The target was the chemotaxis protein CheW from Anaeromyxobacter, or a domain of it: MDPEGKRESVLLVRAGGRACAIPLSQVIETLRPLPTTPCAGLPPFVLGGAVVRGAAVPVVELGAFLGVAPAPATRFVLVRCGARPAALAVDSVTGVASIAGGDRTATALLGAADGGAIEALGALDGELLVLLRAARIVPDGAWRAITGQEDVA

The starting design was a minibinder of 69 residues: SKEEIKKLEKEFEENEKQIEKNFKKAMKELKEKGKDTEENKKDAIELYIAQMILNIVVFLFARKMILSQ

Co-folded model of the target and the binder:
């Protein structure tokens, strides 16, 4: 079995000039940015809540989570976090690609500090690509704070 | 090329400054909201450290990519 033969379809996005990949299996859809209501008591990279098809979802600014200077978001990426949706505000969506797995050695240095949100580092067309676990970006308490619903196990 | 690495170094330095700025802003907001508990300060410090480590790891990986061309 060739390890390079395990390929995954990903959505390519940019956050603060950083190229990132989100597994398509975790993506529900892309949206124009929506009005977002700030919510106290959450980390600063959580912009607040937005209403998507009648339901409030937490919105995370991906560039702020990564510690880069985000440009104004031109898209929201609605992602599944188990049974619960959340939105990632991104500078732009640049396309879809099929990629091989990335290098986990470099991201092992993060340990638990990023909450497990950075899966690996990879490359596409000579550009560094940050591979994400979308479900791990959103703090556990964000849905309760924004939706009034208890966390689902 | 040496120009690509110089550009990468500049981007690394700019990101360091942004991470420091974000950390100072986060600490200021905790104090202003009366939420500067030891637990919240520790969480902000851990995020700062994670972002700095990620910046370094990204820099080293990108540099390796350029040098292997």
């Amino acid at each position: 079995m060739d390890p390079e033969g395990k390929r995954e379809s990903v959505l390519l996005v940019r956050a603060g000039g950083r190229a990132c990949a989100i597994p398509l299996s975790q993506v529900i859809e892309t949206l124009r940015p929506l009005p977002t209501t700030p919510c106290a008591g959450l980390p600063p990279f959580v912009l607040g809540g937005a209403v998507v098809r009648g339901a409030a979802v937490p919105v995370v600014e991906l560039g702020a989570f990564l510690g880069v200077a985000p440009a104004p978001a031109t898209r929201f990426v609605l992602v599944r976090c188990g049974a619960r949706p959340a939105a990632l505000a991104v500078d732009s969506v640049t396309g879809v690609a099929s990629i091989a797995g990335g290098d986990r050695t470099a991201t092992a240095l993060l340990g638990a500090a990023d909450g497990g949100a950075i899966e690996a580092l990879g490359a596409l067309d000579g550009e560094l690509l940050v591979l994400l676990r979308a479900a791990r970006i959103v703090p556990d308490g964000a849905w309760r704070a924004i939706t009034g619903q208890e966390d689902v196990a | 090329s040496k120009e690509e690495i110089k550009k990468l170094e500049k981007e690394f330095e700019e990101n360091e400054k942004q991470i420091e700025k974000n950390f100072k802003k986060a600490m200021k907001e905790l104090k202003e909201k009366g939420k500067d508990t030891e637990e919240n300060k520790k969480d902000a410090i851990e995020l700062y450290i994670a972002q700095m480590i990620l910046n370094i790891v990204v820099f080293l990986f990108a540099r390796k990519m350029i040098l292997s061309q």

The site on CheW was largely nonpolar, running from F45 and the A64–A69 segment, across helical residues A106, L109, L110 and A113, to strand residues R18, L121 and L128. The binder's second helix lay along this surface, while its first helix met target G67 and A69. All structures and binding effects here were computed, with none measured experimentally. Each round altered the best design so far, called the reference.

Round 1 tested A50→G in the second helix, where alanine rested against target A113. Predicted binding was essentially unchanged, and the reference stayed. Glycine only brushed target L110 and A113, suggesting that the lost methyl group had contributed little.

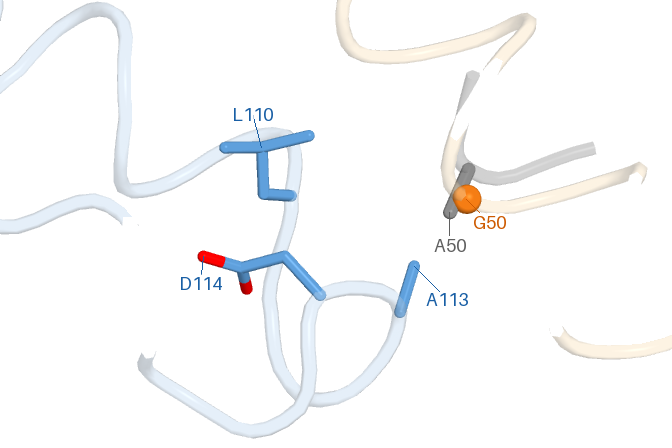
A50→G is shown with the old side chain in gray, the new residue in orange, and target L110, A113 and D114 in blue. Only one of the repeated predictions is pictured each time, with dashes for its possible hydrogen bonds; the text goes by what most predictions agree on, which may be fewer bonds.

In round 2, L47→Y replaced a second-helix leucine lying against target F45. This was predicted to weaken binding and was discarded. The variant could not be placed reliably on CheW; perhaps the larger, hydroxyl-bearing ring fitted poorly beside the target phenylalanine.

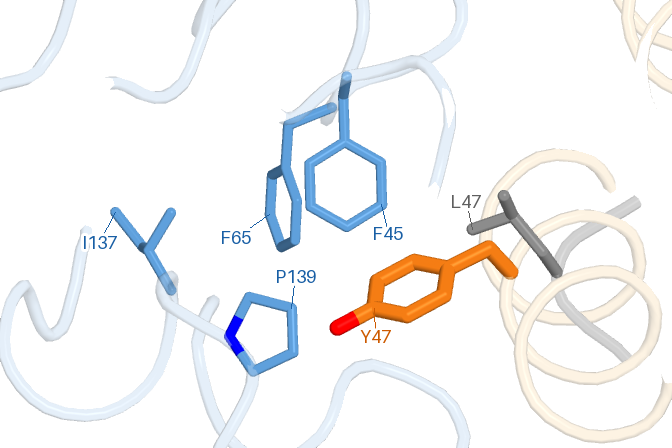
L47→Y is shown with target F45, F65, I137 and P139.

Round 3 combined Q18→E + D36→L + A62→P. The first-helix glutamine touched target A69, the loop aspartate had no lasting partner, and the second-helix alanine grazed target L128. The set was predicted to weaken binding greatly and was dropped. No dependable complex emerged. Proline, which interrupts helical hydrogen bonding, was a plausible cause, but its effect was not isolated.

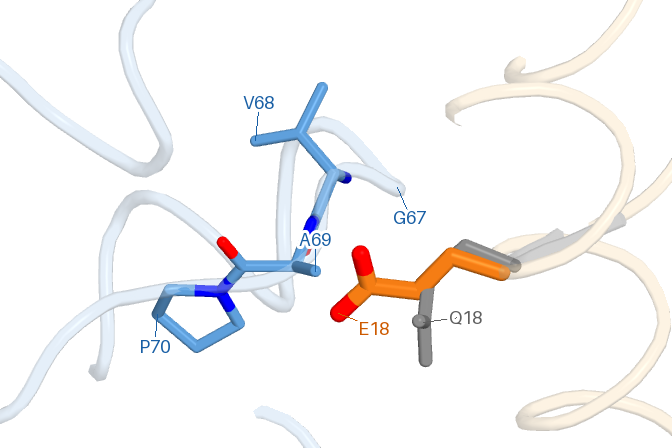
Q18→E is overlaid on the earlier design's pose beside target G67, V68, A69 and P70.

Round 4 made L47→V + Q51→I + V57→R along the second helix. Leucine contacted target F45, and valine met target A106, L109 and L121. Glutamine hydrogen-bonded to the backbone of target A64 and F65 while lying against L66 and G67. Much weaker binding was predicted, and the reference stood. The variant's placement was uncertain. Isoleucine lacked the hydrogen-bonding amide and arginine brought charge to a nonpolar patch, though any of the three replacements could have contributed.

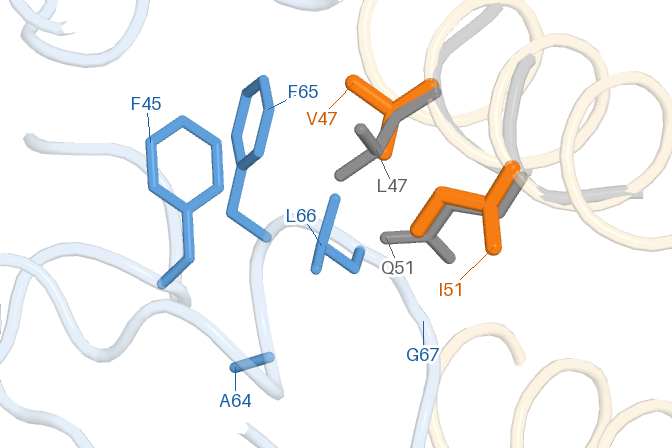
Q51→I + L47→V is overlaid on the earlier design's pose with target F45 and A64–G67.

Round 5 tried V57→P alone, at the valine facing target A106, L109 and L121. It was predicted to weaken binding sharply and was rejected. The model found no clear binding arrangement, probably because proline distorted the helix carrying most of the interface.

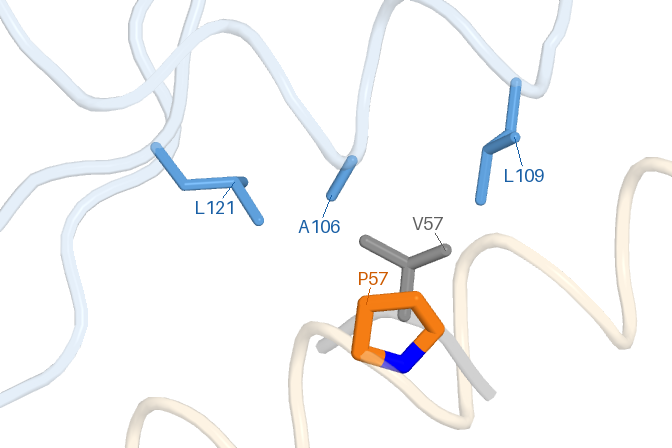
V57→P appears with target A106, L109 and L121.

In round 6, N55→S shortened a second-helix asparagine that just reached target R18. The prediction was weaker binding, so asparagine stayed. No trustworthy geometry was obtained, and so faint an original contact did not explain the loss.

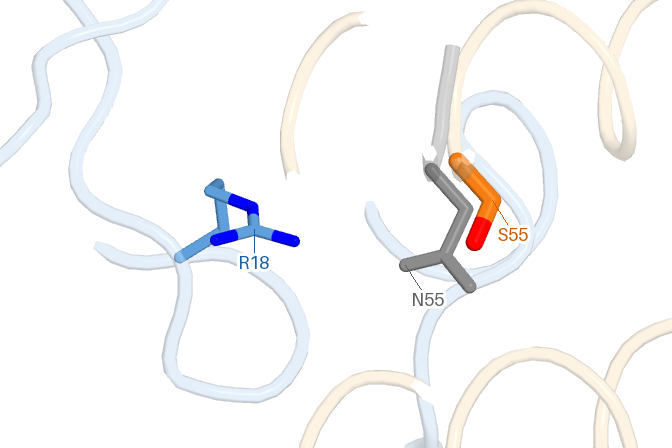
N55→S appears beside target R18.

Round 7 introduced V58→D, where the second-helix valine pressed against target R18 and L128. Binding was predicted to weaken, and valine was retained. The new contacts could not be established. Although aspartate might have paired with the arginine, burying a charge beside the leucine probably cost more.

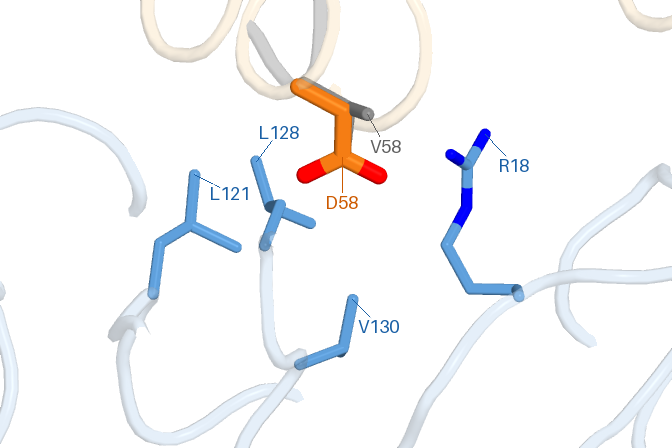
V58→D is overlaid on the earlier design's pose with target R18, L121, L128 and V130.

Round 8 joined N22→L + L54→Y + F61→V. The first-helix asparagine had no regular target contact. On the second helix, leucine sat among target L66, L110 and I118, and phenylalanine covered target D103, L121, G122 and L128. Together they were predicted to weaken binding severely, and none was kept. With no reliable complex to inspect, crowding by tyrosine and lost coverage from valine remained possibilities that could not be separated.

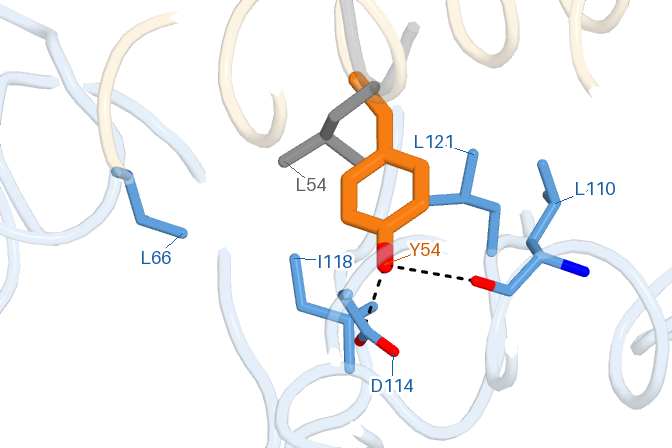
L54→Y is drawn among target L66, L110, D114, I118 and L121.

Round 9 tested L30→Y at a first-helix leucine with no persistent target contact. The replacement was predicted to strengthen binding and entered the reference. Tyrosine lightly touched target P44; elsewhere, binder V58 gained target L121, while binder I53 lost target L109. The longer side chain may have helped by reaching the target loop or by subtly reseating the binder.

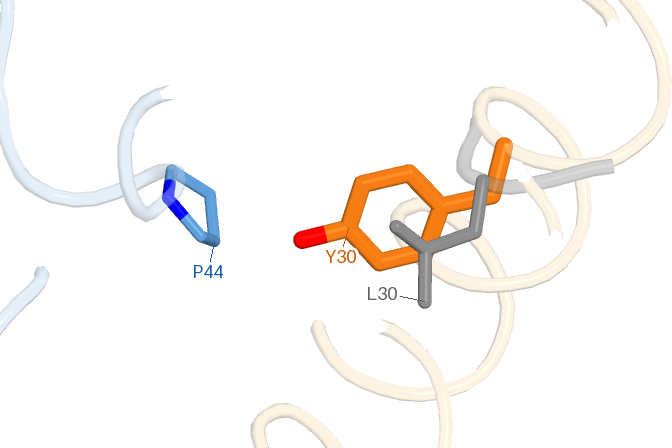
L30→Y is drawn beside target P44.

In round 10, V57→M replaced the valine then touching target A106 and L109. Weaker binding was predicted, leaving the reference in place. Methionine kept only A106, although binder A26 and A50 gained target P44 and D114, respectively. Compact valine apparently fitted this patch better than a long, flexible chain.

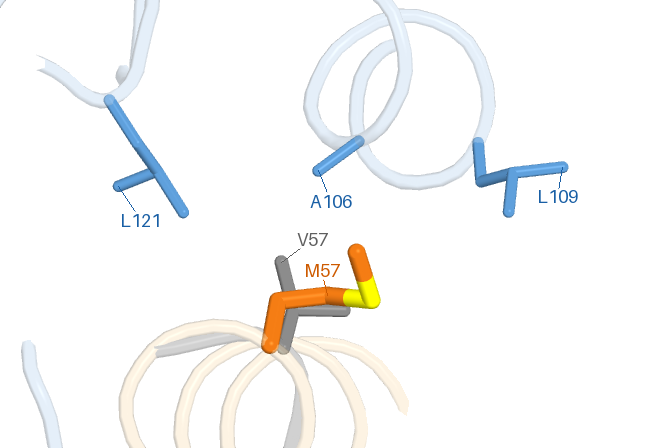
V57→M is shown with target A106, L109 and L121.

Round 11 reversed a charge with E46→R, at a second-helix glutamate lacking a stable target partner. This was predicted to strengthen binding and was carried forward. Arginine lay against target A113. Binder A26, A50 and I53 gained target P44, D114 and L109, respectively, while binder L54 lost target L110. No salt bridge appeared, so the benefit may have come from added packing or from removing negative charge near target D114.

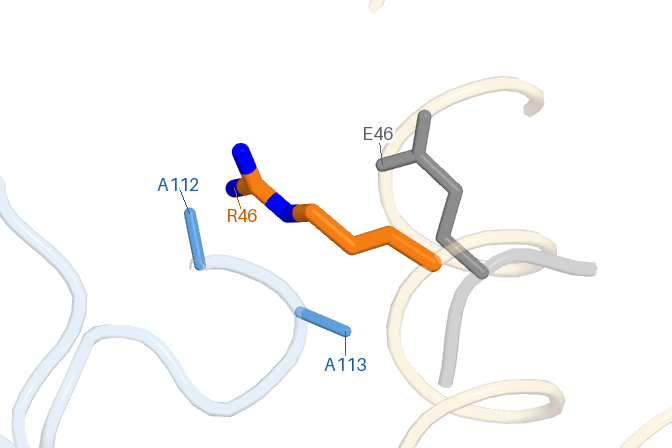
E46→R is shown with target A112 and A113.

Round 12 applied Q51→Y to the glutamine that hydrogen-bonded to the backbone of target A64 and F65. Predicted binding weakened greatly, and glutamine was kept. The variant had no well-defined position on the target, plausibly because a bulky phenol could not reproduce the amide's bonding geometry.

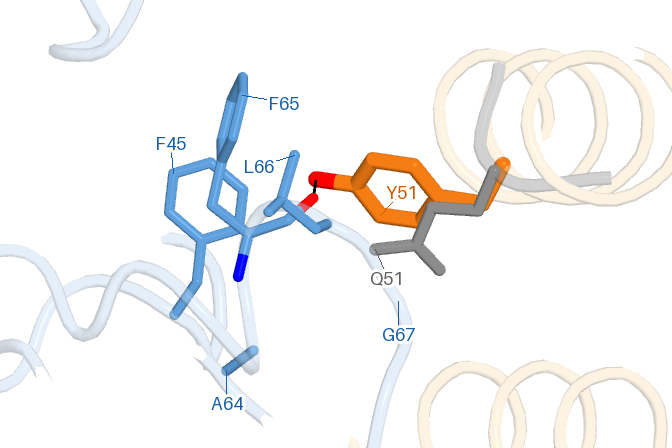
Q51→Y appears with target F45 and A64–G67.

In round 13, F61→L removed the ring spanning target D103, L121, G122 and L128. It made little difference to predicted binding and was not adopted. Leucine retained only L128, and binder V58 lost target L121. A smaller hydrophobic contact thus seemed sufficient here.

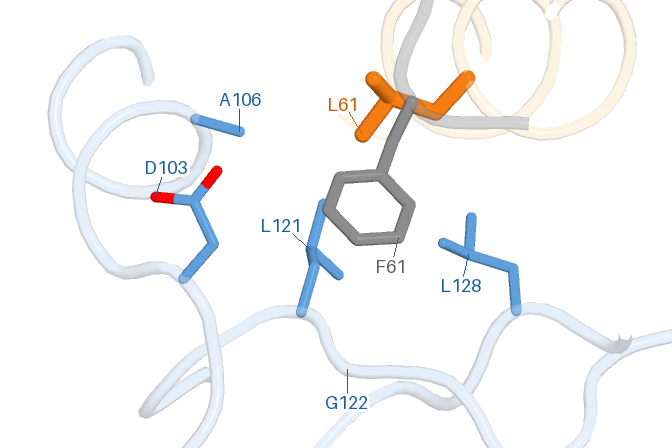
F61→L appears with target D103, A106, L121, G122 and L128.

Round 14 made Y30→E, where tyrosine by then skimmed the target loop from G41 to P44. The change was predicted to weaken binding and was set aside. Glutamate made no lasting contact, and binder A26 lost target P44, although binder L54 regained target L110. This suggested that the ring helped seat the first helix against the loop.

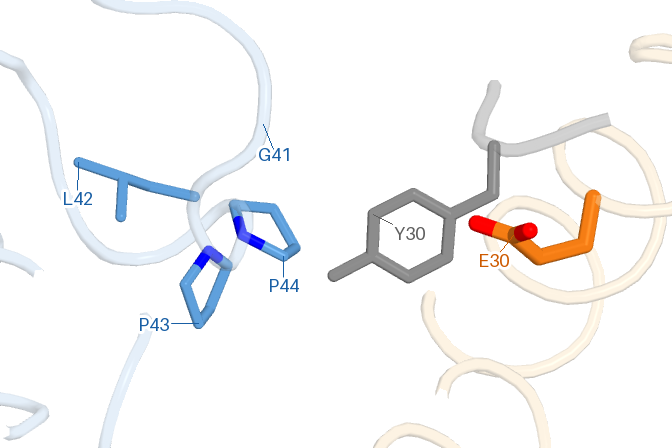
Y30→E is drawn with target G41, L42, P43 and P44.

Round 15 tested Q51→F, again at the glutamine bonded to target A64 and F65 and resting on L66 and G67. A large weakening of binding was predicted, and the reference held. No credible docked structure resulted. Phenylalanine offered nonpolar surface without side-chain hydrogen bonds, supporting the inference that this position needed glutamine's slender shape and amide.

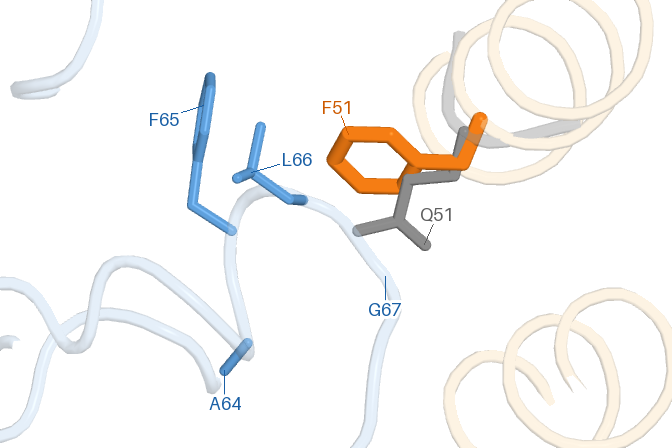
Q51→F is drawn with target A64, F65, L66 and G67.

In round 16, R46→M exchanged the arginine lying on target A113 for an uncharged chain. Predicted binding held about level, so arginine remained. Methionine preserved that contact, while binder L54 lost target L66. Positive charge therefore seemed unnecessary, since both residues supplied a long side chain without glutamate's negative charge.

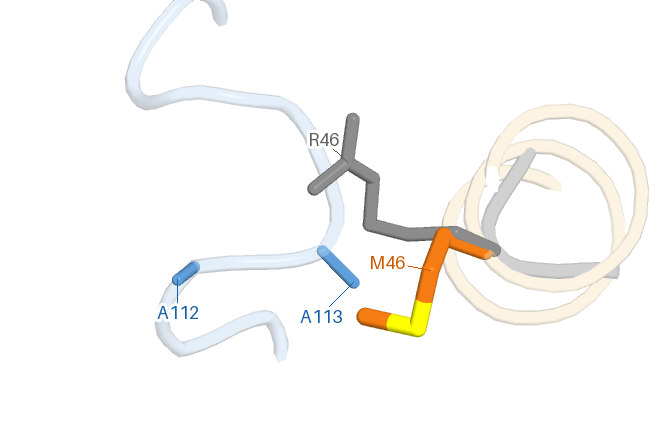
R46→M is shown beside target A112 and A113.

Round 17 combined K25→D + K33→S + R63→K, the first two on the first helix and the third on the second. None of the old residues consistently touched CheW. The combination was predicted to strengthen binding and became the reference. Only serine reached the target, grazing G41. That hardly explained the gain, and neither a single replacement nor the reduced positive charge could be credited.

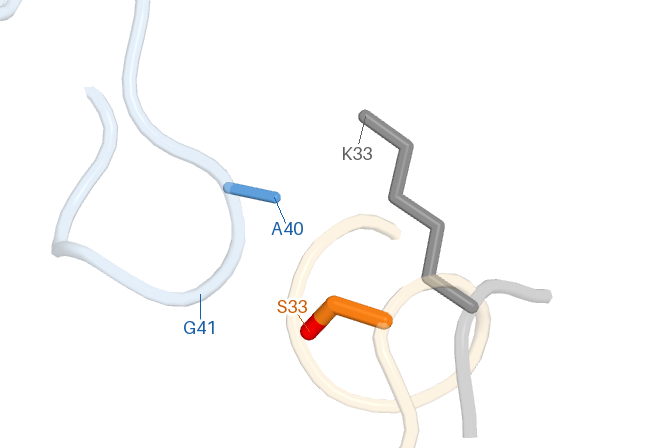
K33→S is shown beside target A40 and G41.

Round 18 tried E13→K at a first-helix glutamate without a regular target contact. Binding was predicted to stay much the same, and the replacement was not kept. Lysine also found no partner, which probably explained the indifference to charge.

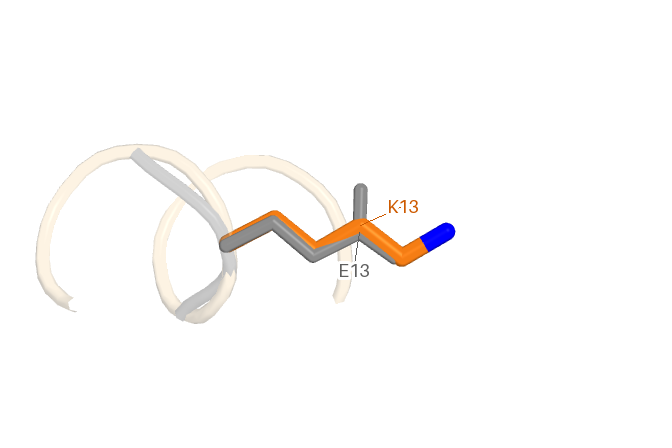
E13→K is shown with no target residue near enough to draw.

The best design carried K25→D + L30→Y + K33→S + E46→R + R63→K. It had a confidently modelled interface and was predicted to bind far more strongly than the start: SKEEIKKLEKEFEENEKQIEKNFKDAMKEYKESGKDTEENKKDAIRLYIAQMILNIVVFLFAKKMILSQ

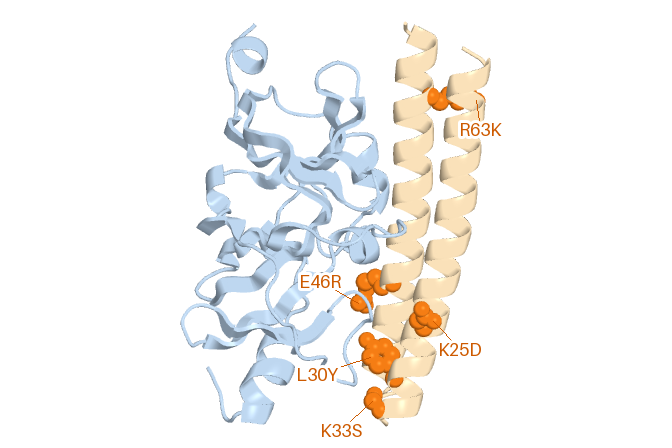
The final complex shows the target in pale blue, the binder in pale orange, and side chains differing from the start as orange spheres.

The predictions favored a binder with an unbroken second helix and glutamine at position 51, hydrogen-bonded to the backbone of target A64 and F65. Around it lay a nonpolar face: binder L47 on target F45 and F65, binder I53 on target L109 and L110, binder L54 on target I118, and compact valines at 57 and 58 against target A106 and the strands, respectively. Binder F61 and M65 covered the region around target L128, with leucine an adequate substitute at 61; positions 53, 54 and 65 were never tested singly. At the margins, the predictions preferred tyrosine at binder position 30, beside the target's G41–P44 loop, and a long arginine or methionine at 46, against target A113. They disfavored aromatic rings at binder position 51, tyrosine at 47, proline or methionine at 57, serine in place of N55, and acidic side chains at 30 or 58.